# A nanobody against the helical face of a MazG domain

The site on this MazG nucleotide pyrophosphohydrolase domain-containing protein, from Anaerocolumna aminovalerica, posed a problem of mixed chemistry. Oily side chains lay beside glutamates and amides on a mostly helical surface, and a nanobody (VHH) had to accommodate both. All structures and binding outcomes here were computational predictions, and none was measured.

Target: MEKLKEIIKNVIDGIEVTTNLFYQQKNQEGFTELEGIIYLLNNMTNRVSELELEGNHVNIDIVKVNQILTDAMNALENLDTILLSDILNYELKEVLIEYQDSIL

Starting nanobody: EVQLQESGGGLVQAGGSLRLSCAASGSDISLFIVGWYRQAPGKQREVVAVITRKGKTDYVDSVKGRFTISRDNAKNTVYLQMNSLKPEDTAVYYCNVRSLATLTVGEWGKGTLVTVSS

Folding the sequences together gives this model.
Amino acid sequence: MEKLKEIIKNVIDGIEVTTNLFYQQKNQEGFTELEGIIYLLNNMTNRVSELELEGNHVNIDIVKVNQILTDAMNALENLDTILLSDILNYELKEVLIEYQDSIL
Amino acid sequence: EVQLQESGGGLVQAGGSLRLSCAASGSDISLFIVGWYRQAPGKQREVVAVITRKGKTDYVDSVKGRFTISRDNAKNTVYLQMNSLKPEDTAVYYCNVRSLATLTVGEWGKGTLVTVSS
Repeated sequence: MEKLKEIIKNVIDGIEVTTNLFYQQKNQEGFTELEGIIYLLNNMTNRVSELELEGNHVNIDIVKVNQILTDAMNALENLDTILLSDILNYELKEVLIEYQDSIL
Repeated sequence: EVQLQESGGGLVQAGGSLRLSCAASGSDISLFIVGWYRQAPGKQREVVAVITRKGKTDYVDSVKGRFTISRDNAKNTVYLQMNSLKPEDTAVYYCNVRSLATLTVGEWGKGTLVTVSS
């Protein structure tokens, strides 16, 4: 659980850095930071799976996260970095903040 | 896992051209958005060009009009055509793949060195 909390904090921080770059139209820098988010999200989903296999309930809706990431990939496919940033800020980050609030 | 091998670098005089190749193995490159990156000495690796699965492209401003990214999915390869090269283009060039849908990034290769002399 403590490792997952740290990963999620880092994902949220990474989303904020990346989306600020895209909103400023610094797309090259935003694409560079986006790789870090993909790595962290992979670690997050692996850690959630490990915890659930160990019998722990993790209050993260993985089905919803996967739907959000599909929408984000479609935005990225169109190189629509503003839409991508809106999806990350207002859909993905919101799910992760709900998790953080649930463990307070 | 996706393994990537860069080639085509070398020493070239300013104004010259090079064509870089990025050969993928271990997976079908058609599944990914592909980027070319570069790392100059003492700097962080930066995105130079991106090509989506459907062929849309984007470039960093400093290379627009000079560089062209393309993909040949039948050869499992992505290219970077570099024209009108400048000394500031000197760097190690890398390719990598990404998918947000599968949360995949490729393994970084060794890169290919491009040196542009004035």

Numbering runs sequentially along each chain and follows no antibody scheme. Each mutant was made from, and compared with, the best design at that point, called the parent.

## CDR3 and its CDR2 neighbours

The first mutant changed R to I at position 98 in CDR3, where the arginine had rested against target I38. This was a predicted winner by a large margin and became the parent. The isoleucine kept I38 and also met target E35. A compact hydrocarbon probably suited the oily I38 better than a long, charged side chain.

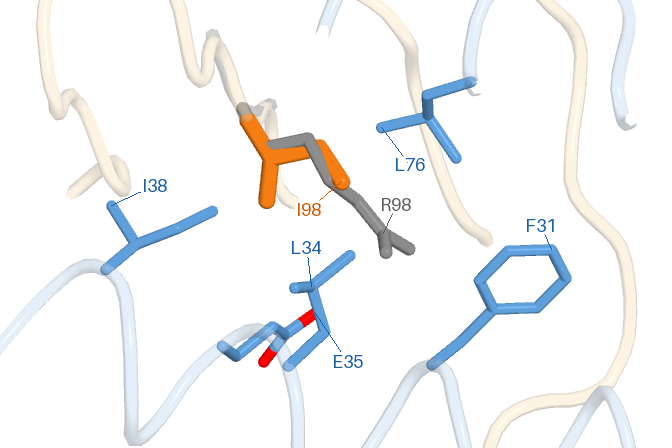
R to I at position 98 near target F31, E35 and I38, with the old side chain gray, the new one orange and target residues blue. Only one of the repeated predictions is pictured each time, with dashes for its possible hydrogen bonds; a bond that most other predictions lack is treated as absent in the text.

Next came D to E at position 58 in CDR2, with I to L at position 98. The aspartate had only grazed target N27, Q28, F31 and L79, and the isoleucine had touched E35 and I38. The predicted effect on affinity was beneficial, and both changes were kept. E58 hydrogen-bonded to target N27, while L98 retained only I38. Binder I33 gained contact with target E77, and binder T52 and K54 lost hydrogen bonds to it. This pair alone could not show which change mattered.

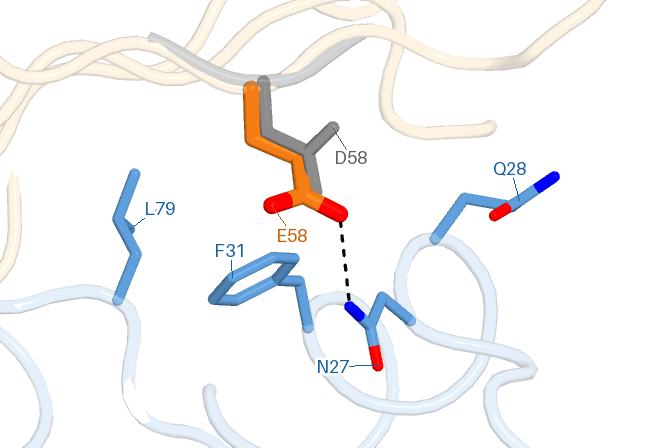
D to E at position 58, near target N27, Q28, F31 and L79.

T to H at position 104 replaced a CDR3 residue that had brushed target I38. According to the prediction, the binder became worse at holding the target. Histidine brushed I38 just as lightly, so the contacts did not explain the loss.

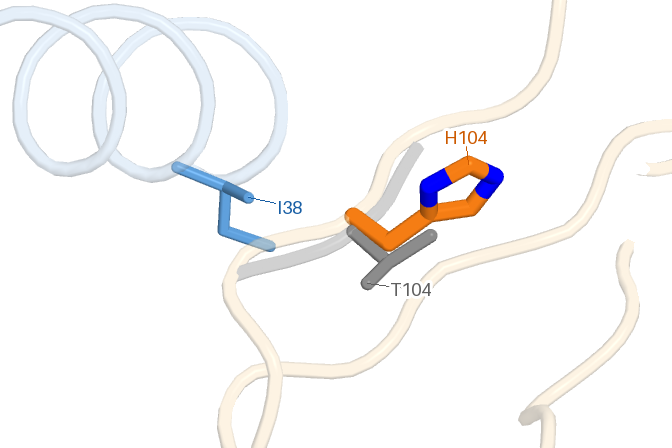
T to H at position 104, near target I38.

R to Q at position 53 was paired with L to V at position 103. The arginine had lain against target M73 and E77, making a salt bridge and a backbone hydrogen bond with the latter. The leucine had touched target L41, N42 and L69, with a backbone hydrogen bond to N42. Predicted affinity went down sharply. Q53 still hydrogen-bonded to E77 but lost the salt bridge and M73, while the shorter V103 touched I38 and no longer reached L69. Either loss could have contributed.

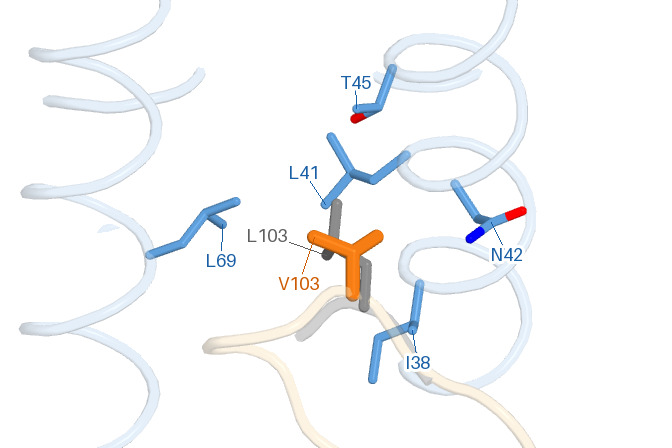
L to V at position 103, near target I38, L41, N42 and L69.

S to N at position 99 altered a CDR3 residue that had skimmed target I38 and M73. It was a predicted winner and joined the parent. The asparagine itself only skimmed M73, but neighbouring binder L100 traded target L76 for L69. The benefit may have come indirectly, through how the loop sat.

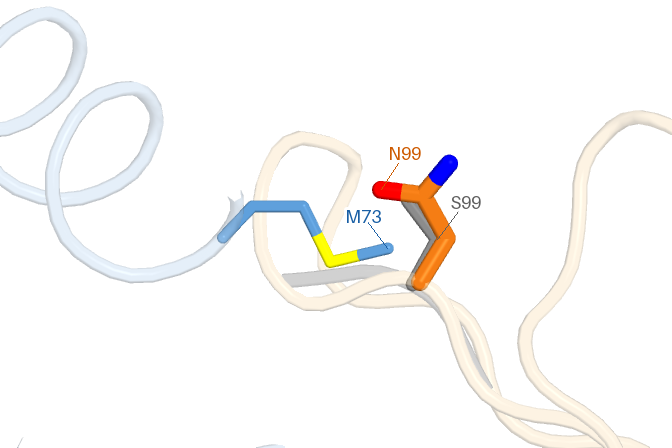
S to N at position 99, near target M73.

## The surface from target I38 to E77

Another mutant combined I to L at position 33 in CDR1 with L to F at position 103. I33 had covered target M73, L76 and E77, and L103 had by then settled against target I38, L41, N42 and L69. The predicted effect was strongly detrimental. L33 kept only L76. F103 touched L41, N66 and L69 but lost I38 and the backbone hydrogen bond to N42. Both residues remained hydrophobic, which suggested that shape mattered at one or both positions.

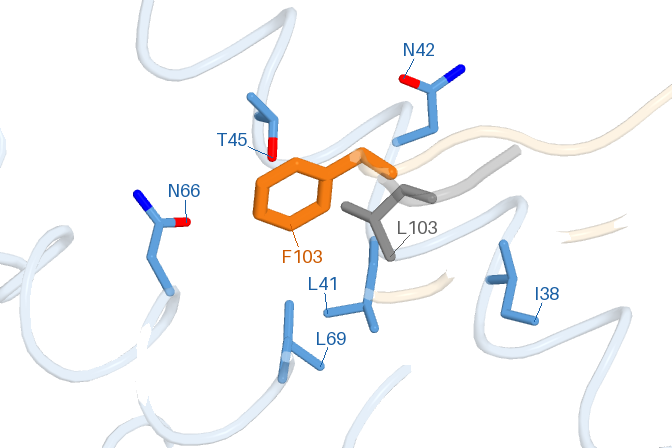
L to F at position 103, near target L41, N42, N66 and L69.

L to S at position 98 came with G to K at position 106. The leucine had leaned on target I38, and the glycine had made no lasting contact. By the prediction, the binder held the target far less well. S98 hardly reached I38, and K106 found no steady partner. Lost hydrophobic cover was a plausible cause, though replacing the flexible glycine could also have strained CDR3.

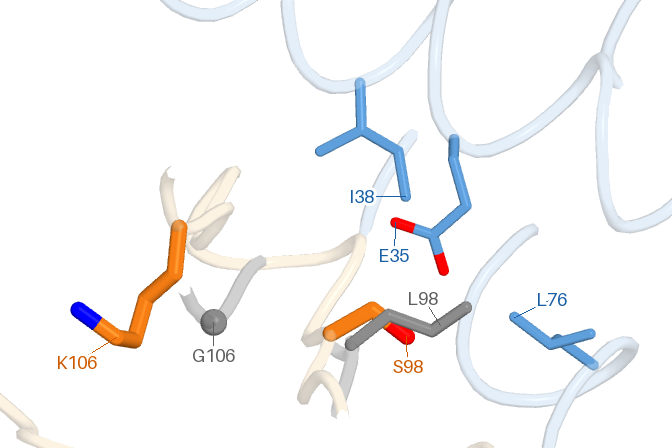
L to S at position 98 and G to K at position 106, with target E35, I38 and L76.

L to D at position 103 changed only the leucine lying among target I38, L41, N42 and L69. Computed affinity fell steeply. The aspartate made no steady contact, binder L100 lost target L69, and binder V105 lost target I38. Burying a carboxylate among hydrocarbons is costly, which probably pushed this part of CDR3 away.

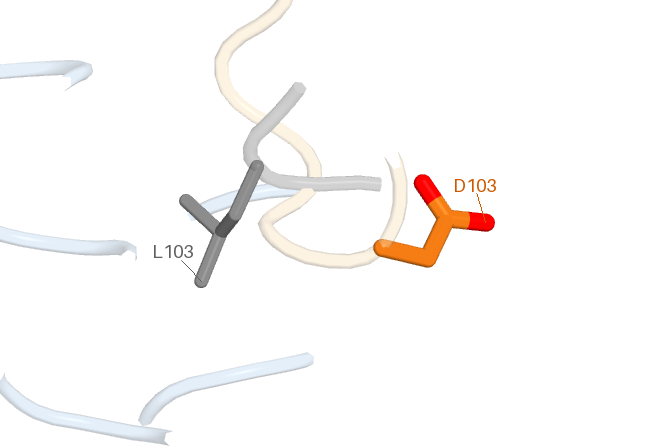
L to D at position 103, with the parent laid onto the mutant's pose.

I to H at position 33 was tried with R to K at position 53. Both old residues had touched target M73 and E77, with I33 also on L76 and R53 forming the salt bridge. The pair was a predicted loser. H33 lay against target F31 and L76, while K53 kept its backbone hydrogen bond to E77 without a salt bridge. Neither touched M73, a possible reason for the loss, although their effects could not be separated.

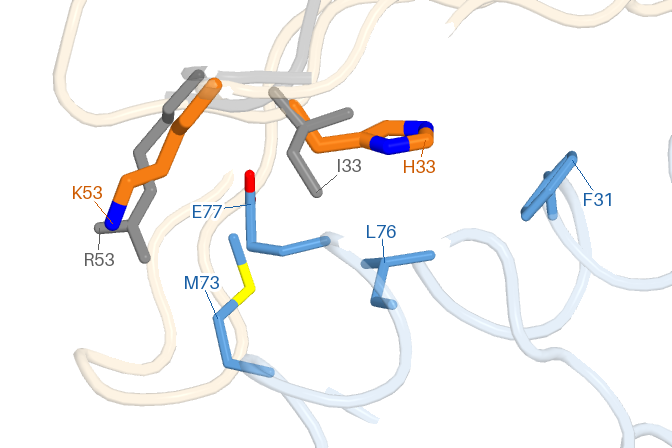
I to H at position 33 and R to K at position 53, near target F31, M73, L76 and E77.

## Around target N27, M73 and L79

E to D at position 58 restored the starting residue in place of the glutamate bonded to target N27. No effect on affinity was predicted, and the parent kept E58. The aspartate hydrogen-bonded to target Q28 instead, so either acid apparently could find an amide partner. This suggested that leucine at position 98 had driven the earlier paired gain, although position 99 had changed since.

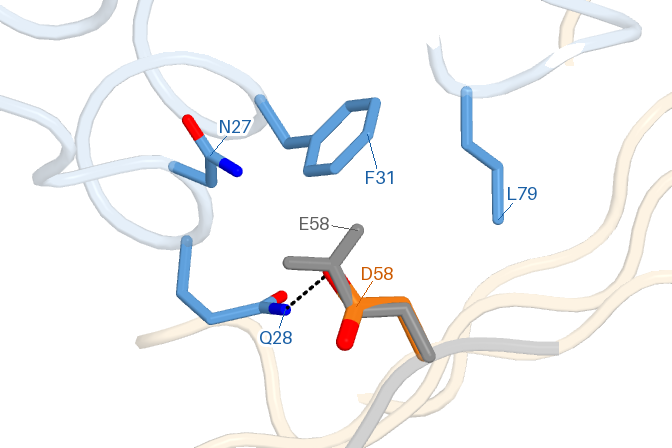
E to D at position 58, near target N27, Q28, F31 and L79.

A to L at position 101 enlarged a CDR3 residue that had sat on target M73. The prediction made this mutant worse at holding the target. Leucine kept M73 and added target T70, so extra contact did not bring a better result. The larger side chain may have crowded the helix.

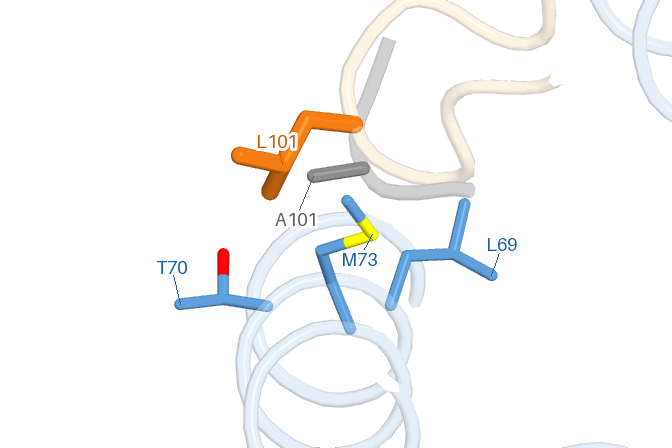
A to L at position 101, near target L69, T70 and M73.

I to Y at position 33 replaced the isoleucine spanning target M73, L76 and E77. Modelled affinity dropped a long way. Tyrosine kept only L76, binder R53 stopped packing against M73 and E77, and binder V50 lost target F31. The ring probably fitted poorly and displaced CDR2. Like leucine and histidine here, it failed to retain M73.

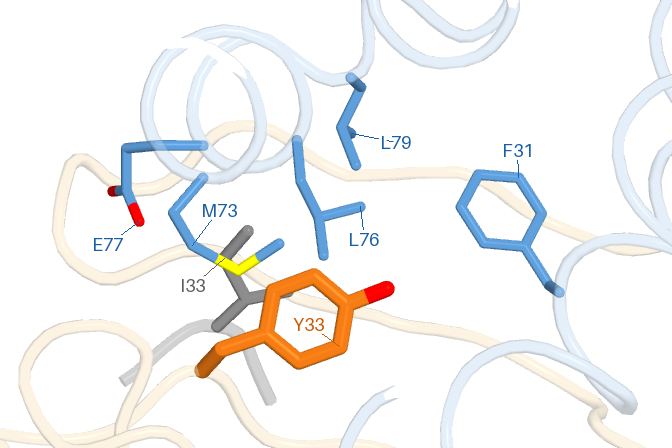
I to Y at position 33, near target F31, M73, L76 and E77.

T to V at position 52 removed the hydroxyl from a CDR2 residue nestled against target E77 and L79. The change was predicted to be neutral and was not kept. Valine, nearly the same shape, touched the same residues, suggesting that the hydroxyl was dispensable.

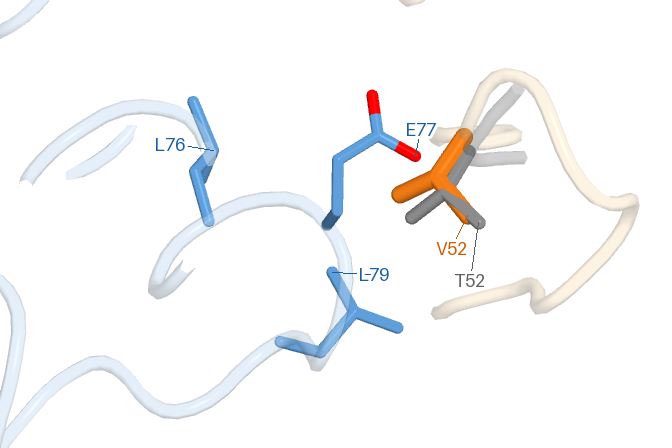
T to V at position 52, near target L76, E77 and L79.

N to L at position 99 replaced the asparagine that had lightly touched target M73. The expected effect on affinity was severely detrimental. Leucine pressed against M73, but binder R53 lost that residue, and binder V47 and E58 met target F31 in place of binder V50. The oily side chain may have shifted the whole nanobody, whereas the polar serine and asparagine had stayed at the margin.

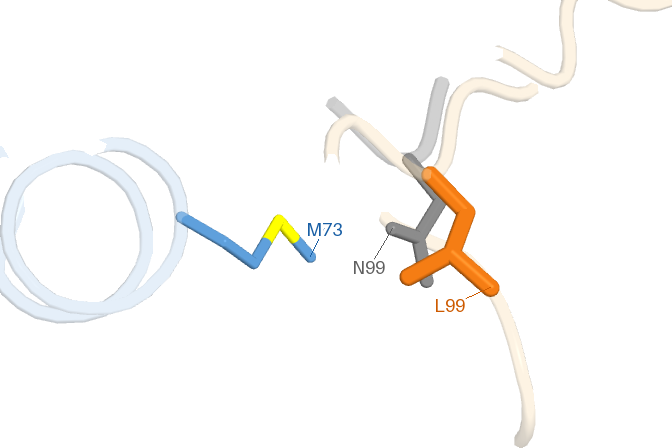
N to L at position 99, near target M73.

## CDR3 at target I38 and CDR2 at target E77

V to I at position 105 lengthened a CDR3 residue resting on target I38. According to the prediction, the binder held the target no better or worse, and valine stayed. Isoleucine made the same contact, so its extra carbon seemed to be tolerated without adding anything.

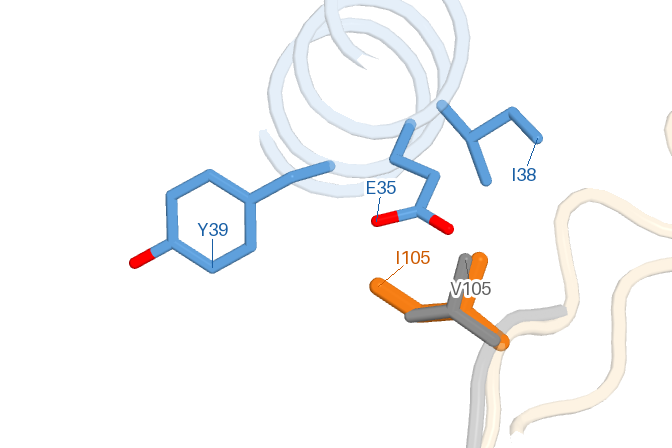
V to I at position 105, near target E35, I38 and Y39.

T to K at position 52 put a positive charge where threonine had met target E77 and L79. Predicted affinity plunged, and the complex could not be placed with confidence, leaving no reliable contacts to read. Since valine had been tolerated, lysine's length or charge probably did not fit, despite the nearby glutamate.

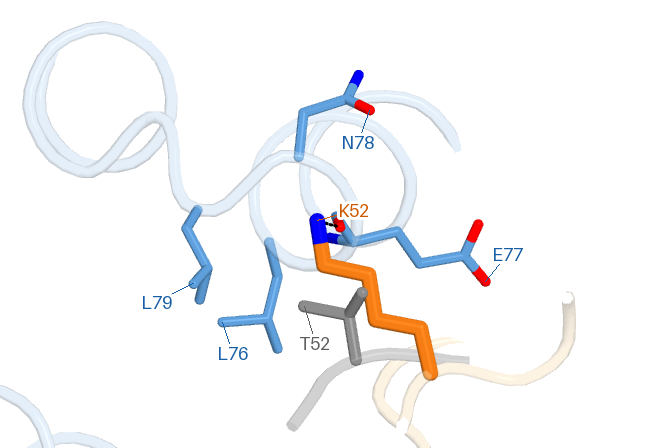
T to K at position 52, near target L76, E77, N78 and L79.

K to N at position 54 accompanied G to T at position 106. The lysine had grazed target E77, and the glycine had had no steady partner. The pair came out as a predicted loser. N54 only grazed E77 and N78, T106 made no lasting contact, and binder K56 moved its hydrogen bond off the backbone of target N78 while staying bonded to that residue. Lost charge or lost flexibility might have been responsible, but the contacts did not settle it.

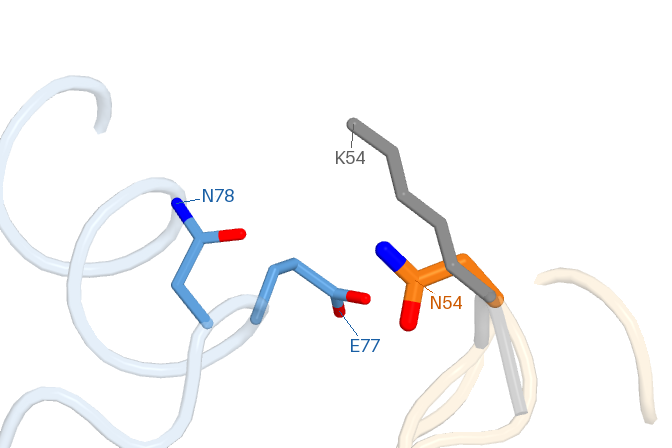
K to N at position 54, near target E77 and N78.

R to S at position 53 removed the arginine that had lain on target M73 and formed the salt bridge with E77. No effect on affinity was expected from the prediction, and arginine was retained. Serine hydrogen-bonded to E77 and kept the backbone bond, while binder T52 and K54 gained contacts with E77 and binder N99 closed onto M73. The salt bridge thus appeared replaceable. That cast suspicion on positions 103 and 33 in the earlier pairs with glutamine and lysine here, without proving it.

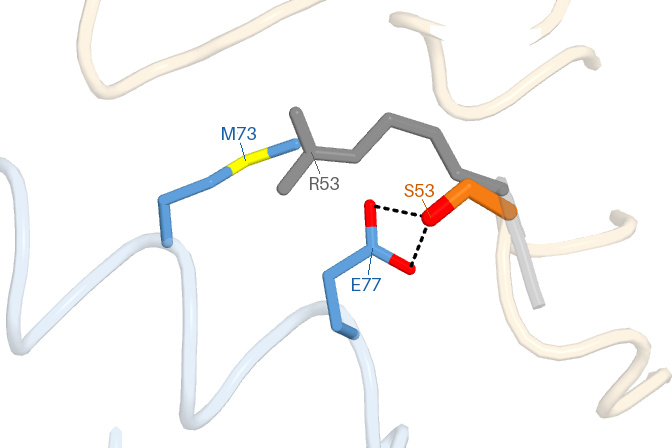
R to S at position 53, near target M73 and E77.

L to N at position 100 was combined with T to S at position 104. The leucine had reached into target I38, L69, A72 and M73, whereas the threonine had merely brushed I38. The mutant was predicted to be far worse at holding the target and yielded no trustworthy arrangement of the complex. Putting an amide in that hydrophobic hollow was the likelier cause, though it was not tested alone.

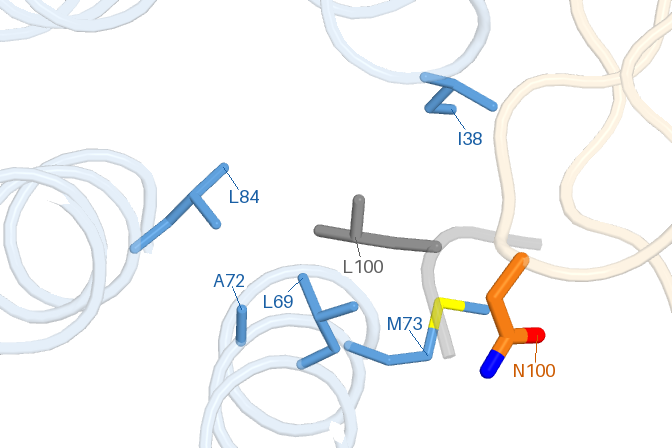
L to N at position 100 near target I38, L69, A72 and M73, with the mutant laid onto the parent's pose.

## The whole interface

The best design carried D to E at position 58, R to L at position 98 (by way of isoleucine) and S to N at position 99. Its interface was modelled confidently, and it was predicted to bind far better than the start.

Best design: EVQLQESGGGLVQAGGSLRLSCAASGSDISLFIVGWYRQAPGKQREVVAVITRKGKTEYVDSVKGRFTISRDNAKNTVYLQMNSLKPEDTAVYYCNVLNLATLTVGEWGKGTLVTVSS

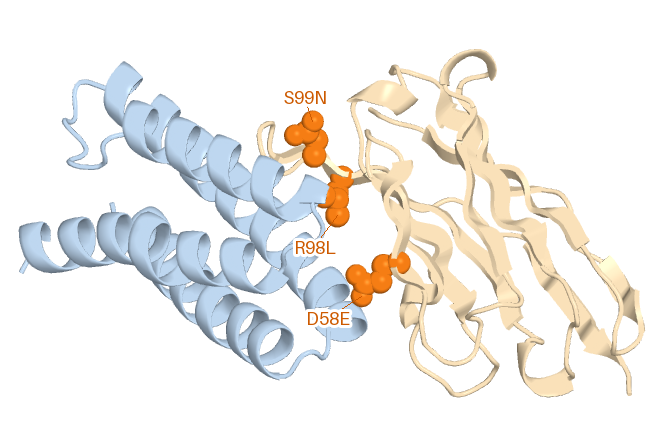
The final complex, with the target pale blue, the binder pale orange and the side chains that differ from the start as orange spheres.

The predictions favored aliphatic side chains on the target's hydrophobic patch: binder L98 on I38, L100 among I38, L69, A72 and M73, L103 against L41 and L69 with its backbone bonded to N42, and I33 across M73 and L76. The evidence for L100 rested on its contacts and a paired change. Around these, the predictions favored asparagine at binder position 99, alanine at 101 and threonine at 104, with a small branched residue at 52 and valine or isoleucine at 105.

The polar rim was more forgiving, accepting arginine or serine at binder position 53 beside target E77, and either acid at 58 beside target N27 or Q28. The predictions argued against charge at binder positions 98 and 103, a ring at 33, lysine at 52, and leucine at 99 or 101, even where it added contact.